The target is an HTH hxlR-type domain-containing protein from Bacteroidota.

Target sequence: MSTYQRKTPLKNDCAIEKALHVISGKWKPAILSTLLQHNLRLKDIQQGLPEASKRALTQQLGEMLNDGLIQKKDFDVYPKRTEYSITPLGSKLVTVFESLTEFGENL

Starting nanobody, numbered sequentially along the chain: DVQLVESGGGLVQPGGSLRLSCAASESLRKLFSLAWYRQGPGEQRELVAVIGLFGLITYADSVKGRFTISRDNAKNMVYLLMSNLRPEDTAVYYCNRKRRRPWGQGTQVTVSS

Predicted structure:
Amino acid sequence: MSTYQRKTPLKNDCAIEKALHVISGKWKPAILSTLLQHNLRLKDIQQGLPEASKRALTQQLGEMLNDGLIQKKDFDVYPKRTEYSITPLGSKLVTVFESLTEFGENL
Amino acid sequence: DVQLVESGGGLVQPGGSLRLSCAASESLRKLFSLAWYRQGPGEQRELVAVIGLFGLITYADSVKGRFTISRDNAKNMVYLLMSNLRPEDTAVYYCNRKRRRPWGQGTQVTVSS
């Protein structure tokens, strides 16, 4: 196995690296691609990704919120309900995921 | 503009099983996720199950452990296998790719003795 050190990418010079950065994460593609079509409660995401710890999911959801790809709504009901949805910026991922899917089908 | 056609509904006794089918007019890979919804008489449409492109699957609490959603990309089909059916599962079932009014006619499931 070869080991080499990659340069830190220049953030302002590389739009594709920015795009890859915001969708990178073990659970992010599954969550984002589903949110493109359906809003999800936190428990839906936990149920649908049973191998993911709650901590890992909460961290990745937090990252996607901070990157402006998703938004959350807290309902004032008992028990407390939190629902996630895609933002206008996040909705632009439709064509990205379509292209990635087509590319992946040729691997 | 994608056509989604539901089928497989019917009359079944409590405890029985039924498999619903959703046929898509385009490749399922272009749809990202599909969901089954149901609407009982005089009730609001509720989400039953979601299947995502990357394998994310969720179920409503009321059906977890009894229903299984799956897909067959080669046939452009999504399925809902319903087991241990109860009278409260009686509804028109729709498949849809969005949280909007379904475009199909739906398929009636009636659970009755």
């Amino acid at each position: 196995m070869s080991t080499y050190q990659r340069k830190t990418p220049l953030k302002n010079d590389c739009a594709i690296e920015k795009a890859l950065h915001v969708i990178s994460g073990k659970w992010k593609p599954a969550i984002l691609s589903t949110l493109l079509q359906h809003n999800l409660r936190l428990k839906d995401i936990q149920q649908g990704l049973p191998e993911a710890s709650k901590r890992a999911l909460t961290q990745q959801l937090g990252e996607m919120l901070n990157d402006g790809l998703i938004q959350k709504k807290d309902f004032d009901v008992y028990p407390k309900r939190t629902e996630y949805s895609i933002t206008p910026l996040g909705s632009k991922l439709v064509t990205v995921f379509e292209s990635l899917t087509e590319f992946g089908e040729n691997l | 503009d994608v056509q989604l056609v539901e089928s497989g509904g019917g009359l079944v006794q409590p405890g029985g099983s039924l498999r619903l089918s959703c046929a898509a007019s385009e490749s399922l890979r272009k749809l990202f996720s599909l969901a089954w919804y149901r609407q009982g008489p005089g009730e609001q449409r509720e989400l039953v199950a979601v299947i995502g492109l990357f394998g994310l699957i969720t179920y409503a609490d009321s059906v977890k452990g009894r229903f299984t959603i799956s897909r067959d990309n080669a046939k452009n089909m999504v399925y809902l296998l319903m087991s241990n059916l109860r009278p409260e599962d009686t509804a028109v079932y729709y498949c849809n790719r969005k949280r909007r009014r379904p475009w199909g006619q739906g398929t009636q499931v009636t659970v009755s003795s």

Nothing here rests on binding measurements: every structure and every effect is a prediction.

Problem: What happens when the binder's CDR2 takes both G52->S and L56->E?

Solution: Computed binding goes down, and the starting design stays. Binder L56 rests against target T34, G48 and L49, while G52 only grazes T34. The mutant cannot be placed reliably on the target. A carboxylate probably suits this largely nonpolar patch poorly, but the two mutations cannot be judged separately.

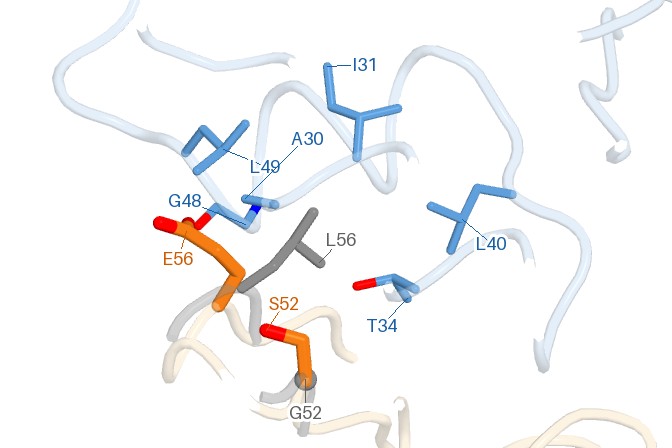
L56->E and G52->S overlaid on the earlier pose near target T34, G48 and L49, with old side chains gray, new ones orange and target residues blue. Only one of the repeated predictions is pictured each time, with dashes for its possible hydrogen bonds; the description keeps to bonds found in a majority of the models.

Problem: What does L56->V do on its own?

Solution: It is predicted to weaken binding greatly, and no dependable pose emerges. Valine keeps the nonpolar character but is a carbon shorter, so it may fail to reach target T34, G48 and L49 as leucine does.

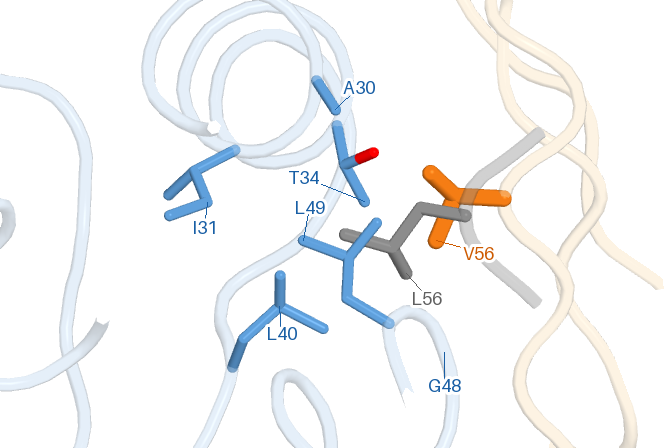
L56->V beside target A30, T34, G48 and L49.

Problem: How does F54->V, also in CDR2, fare?

Solution: The calculation disfavors it. Binder F54 lies against P29, A30 and S33 on a target helix, and the mutant's placement is uncertain. Valine likely covers too little of the surface that the broad ring occupies.

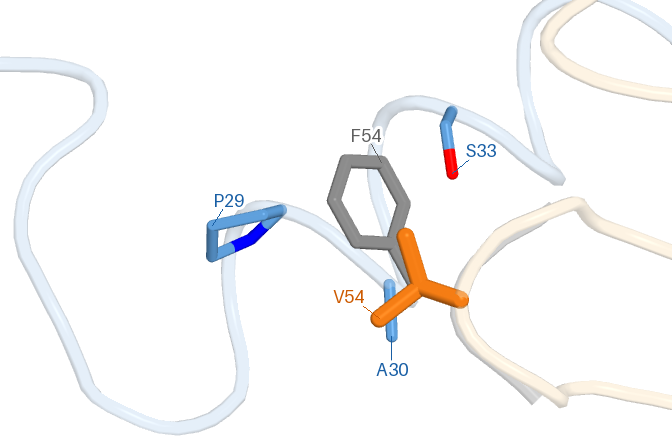
F54->V with target P29, A30 and S33.

Problem: What follows from K30->E and L34->K together in CDR1?

Solution: Computed binding goes down sharply. Binder K30 only brushes target E98, and L34 only brushes target H38, so these contacts explain little, and the mutant has no trustworthy pose. E30 might be repelled by the acidic target helix, or K34 might disturb the nanobody's core, toward which this position usually points.

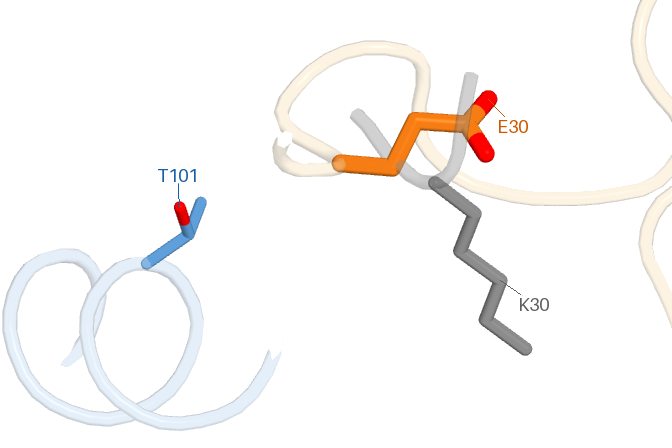
K30->E near target T101.

Problem: What is the effect of reversing a CDR3 charge with K98->D?

Solution: The mutation is predicted to strengthen binding, and this mutant becomes the best design so far. Binder K98 skims target Q37 and H38, whereas D98 meets target L36 and lies near the like-charged target E98.

The whole pose shifts. Binder S33 trades its hydrogen bond to target H38 for one to Q37, and binder Y37 also bonds to Q37. Binder F32 leaves target L36 and gains T101, while binder R29 stops leaning on target E105. Since neighboring acids should repel, the benefit probably comes from this new seating.

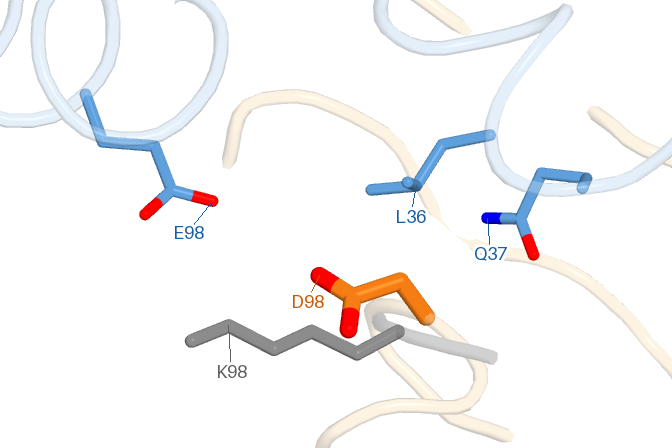
K98->D near target L36, Q37 and E98, with the old binder overlaid on the new pose.

Problem: With D98 in place, what does L56->I do?

Solution: It is expected to hurt. Binder L56 now contacts target A30, T34, G48 and L49, and isoleucine keeps all but T34. Binder F32, F54 and T58 also lose contact with target T101, W27 and L40, respectively, although R29 regains E105. Isoleucine, like valine, branches next to the backbone, so leucine's shape seems to matter as well as its size.

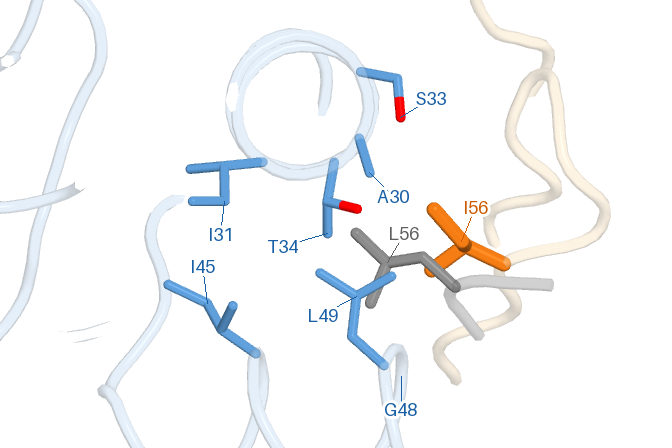
L56->I among target A30, T34, G48 and L49.

Problem: How does the binder respond to F32->H in CDR1 with G55->N in CDR2?

Solution: Computed binding goes up, and both mutations join D98 in the best design so far. Binder F32 sits against target S33, V94, F97, E98 and T101. H32 gives up V94 but stays against F97, E98 and T101, adding a hydrogen bond to T101 and a backbone hydrogen bond to target S33. Binder N55, like the glycine, only grazes target G48.

Elsewhere, binder S33 settles against target S33 and bonds to its backbone, while binder K64 and R100 lose hydrogen bonds to target Q47 and T95. A ring that can hydrogen-bond plausibly suits this partly polar site, though neither mutation is tested alone.

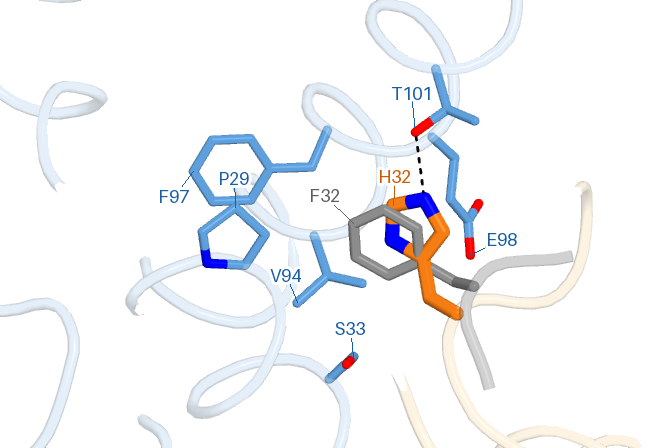
F32->H with target S33, F97, E98 and T101.

Problem: What comes of pairing L53->F in CDR2 with R100->H in CDR3?

Solution: The pair is disfavored by the calculation. Binder F53 covers target P29 and A30 just as leucine does, and position 100 makes no lasting contact in either form. Binder D61 loses a salt bridge to target R41, but binder K30 gains one to target E102, and binder Y37 and R99 add contacts with target Q37. These exchanges do not clearly explain the result.

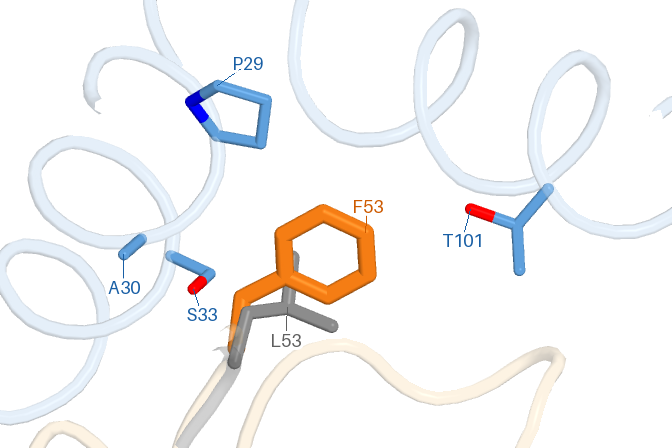
L53->F beside target P29, A30, S33 and T101.

Problem: What about L53->R combined with D98->T?

Solution: Together they are predicted to weaken binding severely, leaving the pose unresolved. Arginine puts a charge where binder L53 meets the nonpolar target P29 and A30. Threonine replaces the aspartate, which by now only skims target L36 and Q37. Either could contribute.

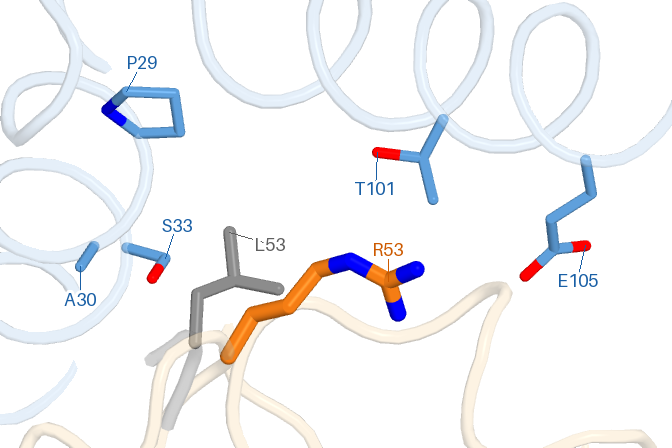
L53->R near target P29, A30, T101 and E105.

Problem: What does the CDR1 mutation S33->K bring?

Solution: A large drop in computed binding follows. Binder S33 nestles against target S33 and hydrogen-bonds to that residue's backbone and to Q37. Lysine exchanges all this for a salt bridge with target E98, and binder H32 loses its contacts with target F97 and E98 and its bond to T101. The long side chain probably cannot fit without displacing its neighbor.

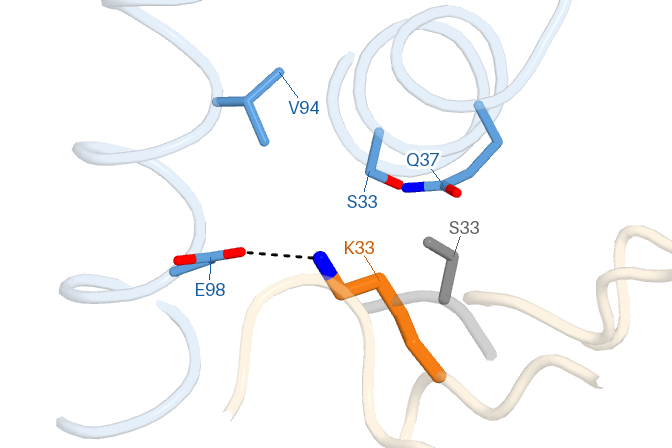
S33->K with target S33, Q37, V94 and E98.

Problem: How does L53->R behave when D98 is retained?

Solution: It is strongly disfavored by the calculation. Binder R53 leaves target P29 and A30 to lie against T101 and form a salt bridge with E105. That ion pair apparently cannot repay the lost nonpolar contact, even though binder K64 also moves away from the like-charged target R41. Arginine alone is thus enough for a large predicted loss.

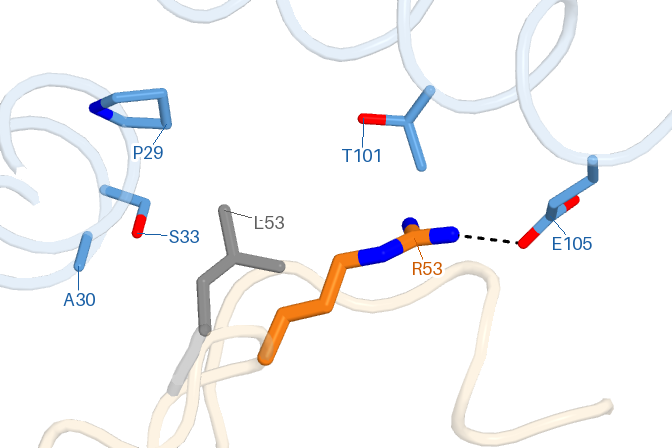
L53->R with target P29, A30, T101 and E105.

Problem: What happens with the adjacent CDR2 mutations L56->R and I57->T?

Solution: They are expected to hurt badly, and the mutant finds no convincing placement. Binder L56 fills the patch formed by target A30, T34, G48 and L49, while I57 makes a backbone-to-backbone hydrogen bond with G48. Threonine could in principle keep that bond, so the bulky, charged arginine is the likelier cause, though it is not isolated.

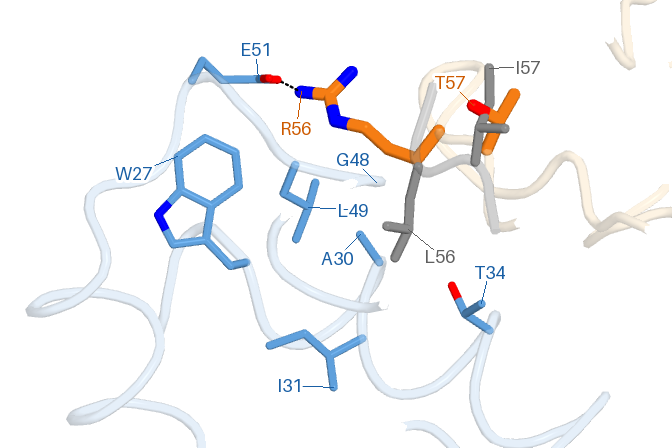
L56->R and I57->T near target A30, T34, G48, L49 and E51.

Problem: What is the effect of removing a CDR2 hydroxyl with Y59->F?

Solution: The calculation favors it, and F59 is carried forward with H32, N55 and D98 in the best design so far. Binder Y59 has no persistent target contact at this stage, and phenylalanine only brushes target H38. The contacts do not account for the improvement.

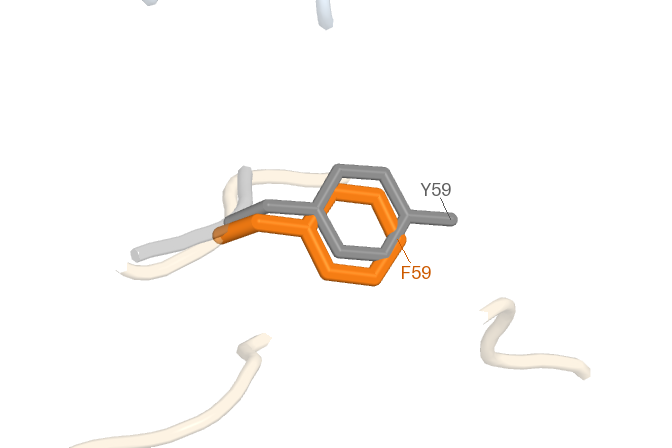
Y59->F, with no target residue close enough to be drawn.

Problem: How does L53->V compare with the best design so far?

Solution: Computed binding goes down steeply. Binder V53 loses leucine's hold on target P29 and A30 and merely grazes target S33. Nonpolar character alone seems insufficient here without leucine's reach.

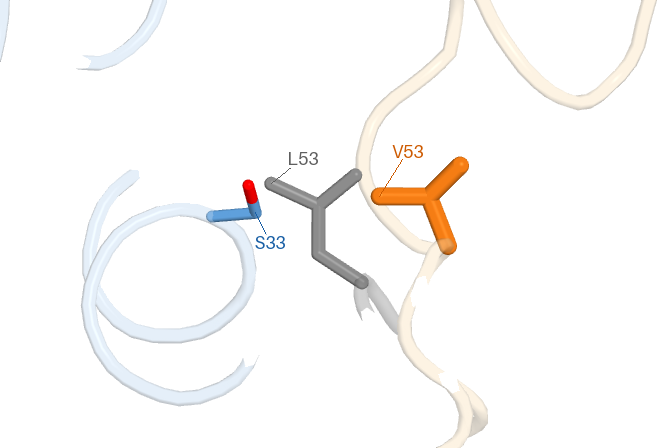
L53->V near target S33, with the old binder overlaid on the new pose.

Problem: What does lengthening the binder's CDR3 acid with D98->E do?

Solution: This is predicted to weaken binding. Both acids sit near target E98, but in the mutant binder H32 loses its backbone hydrogen bond to target S33, while binder K30 gains contact with target E105. With the charge unchanged, the extra length may be what unsettles CDR1.

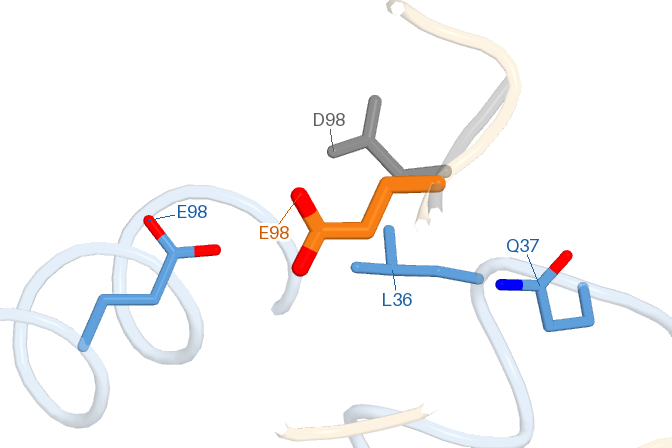
D98->E beside target L36, Q37 and E98.

Problem: How do K30->R in CDR1 and L53->T in CDR2 fare together?

Solution: The calculation disfavors them heavily. Binder position 30 stays peripheral, with arginine skimming target T101 and E105. T53 abandons target P29 and A30 for a hydrogen bond to target S33. Binder H32 loses its backbone bond to target S33 and its close fit against T101, and binder S33 no longer nestles against target S33.

New contacts from binder Y37, V50 and F54 to target Q37, H38 and A30 apparently do not compensate. The resemblance to the valine mutant points toward the short T53, although R30 may contribute.

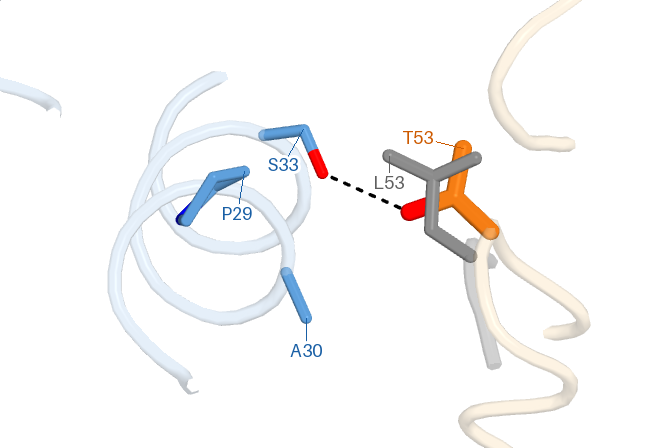
L53->T with target P29, A30 and S33.

Problem: What results from R97->N in CDR3?

Solution: The mutation is expected to hurt a great deal. Binder N97 keeps the backbone hydrogen bond to target Q37 but loses arginine's salt bridge with target E98. Binder H32 and S33 also loosen their contacts with target S33, and H32 with T101, while binder R29 picks up target E105. The salt bridge may help hold CDR1 in place and offset the nearby charge of binder D98.

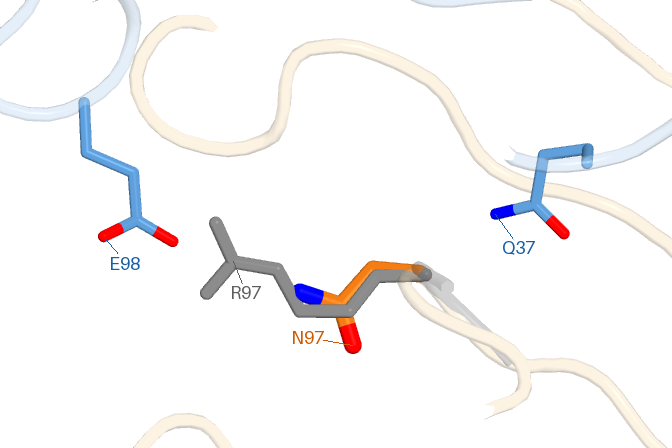
R97->N with target Q37 and E98.

The best design overall carries F32->H, G55->N, Y59->F and K98->D. Its computed binding is far better than the starting nanobody's, and its interface is predicted with moderate confidence.

Final sequence: DVQLVESGGGLVQPGGSLRLSCAASESLRKLHSLAWYRQGPGEQRELVAVIGLFNLITFADSVKGRFTISRDNAKNMVYLLMSNLRPEDTAVYYCNRDRRRPWGQGTQVTVSS

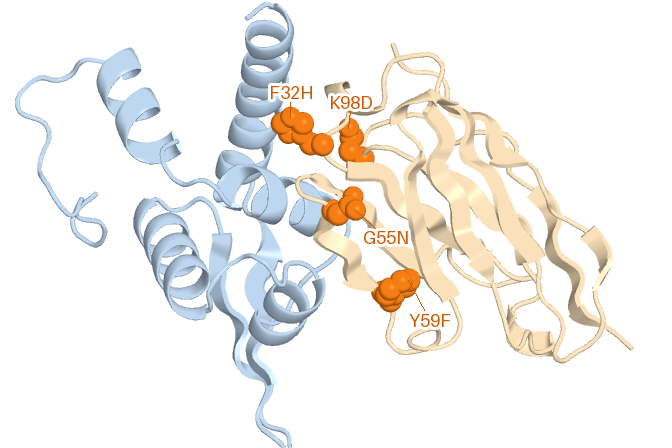
The whole final complex, with the target pale blue, the binder pale orange and side chains that differ from the start as orange spheres.

Against this target, the predictions favor nonpolar CDR2 side chains of the right reach and shape: leucine at 53 against target P29 and A30, leucine at 56 against target A30, T34, G48 and L49, and phenylalanine at 54, which ends up against target K26 and W27. Binder I57 adds a backbone hydrogen bond to target G48.

Beside this patch, they favor small, polar S33 on the binder, bonding to target S33 and Q37, and R97, pairing with target E98. H32, favored together with N55, offers a hydrogen-bonding ring against target F97, E98 and T101. Aspartate is preferred to lysine or glutamate at binder position 98, and phenylalanine to tyrosine at 59, though direct contacts explain neither well.

The calculations argue against shortening binder 53, 54 or 56, branching 56 next to the backbone, putting charges on the nonpolar patch, or removing R97. They also disfavor new salt bridges that cost an existing snug fit, as with lysine at binder position 33 and arginine at 53.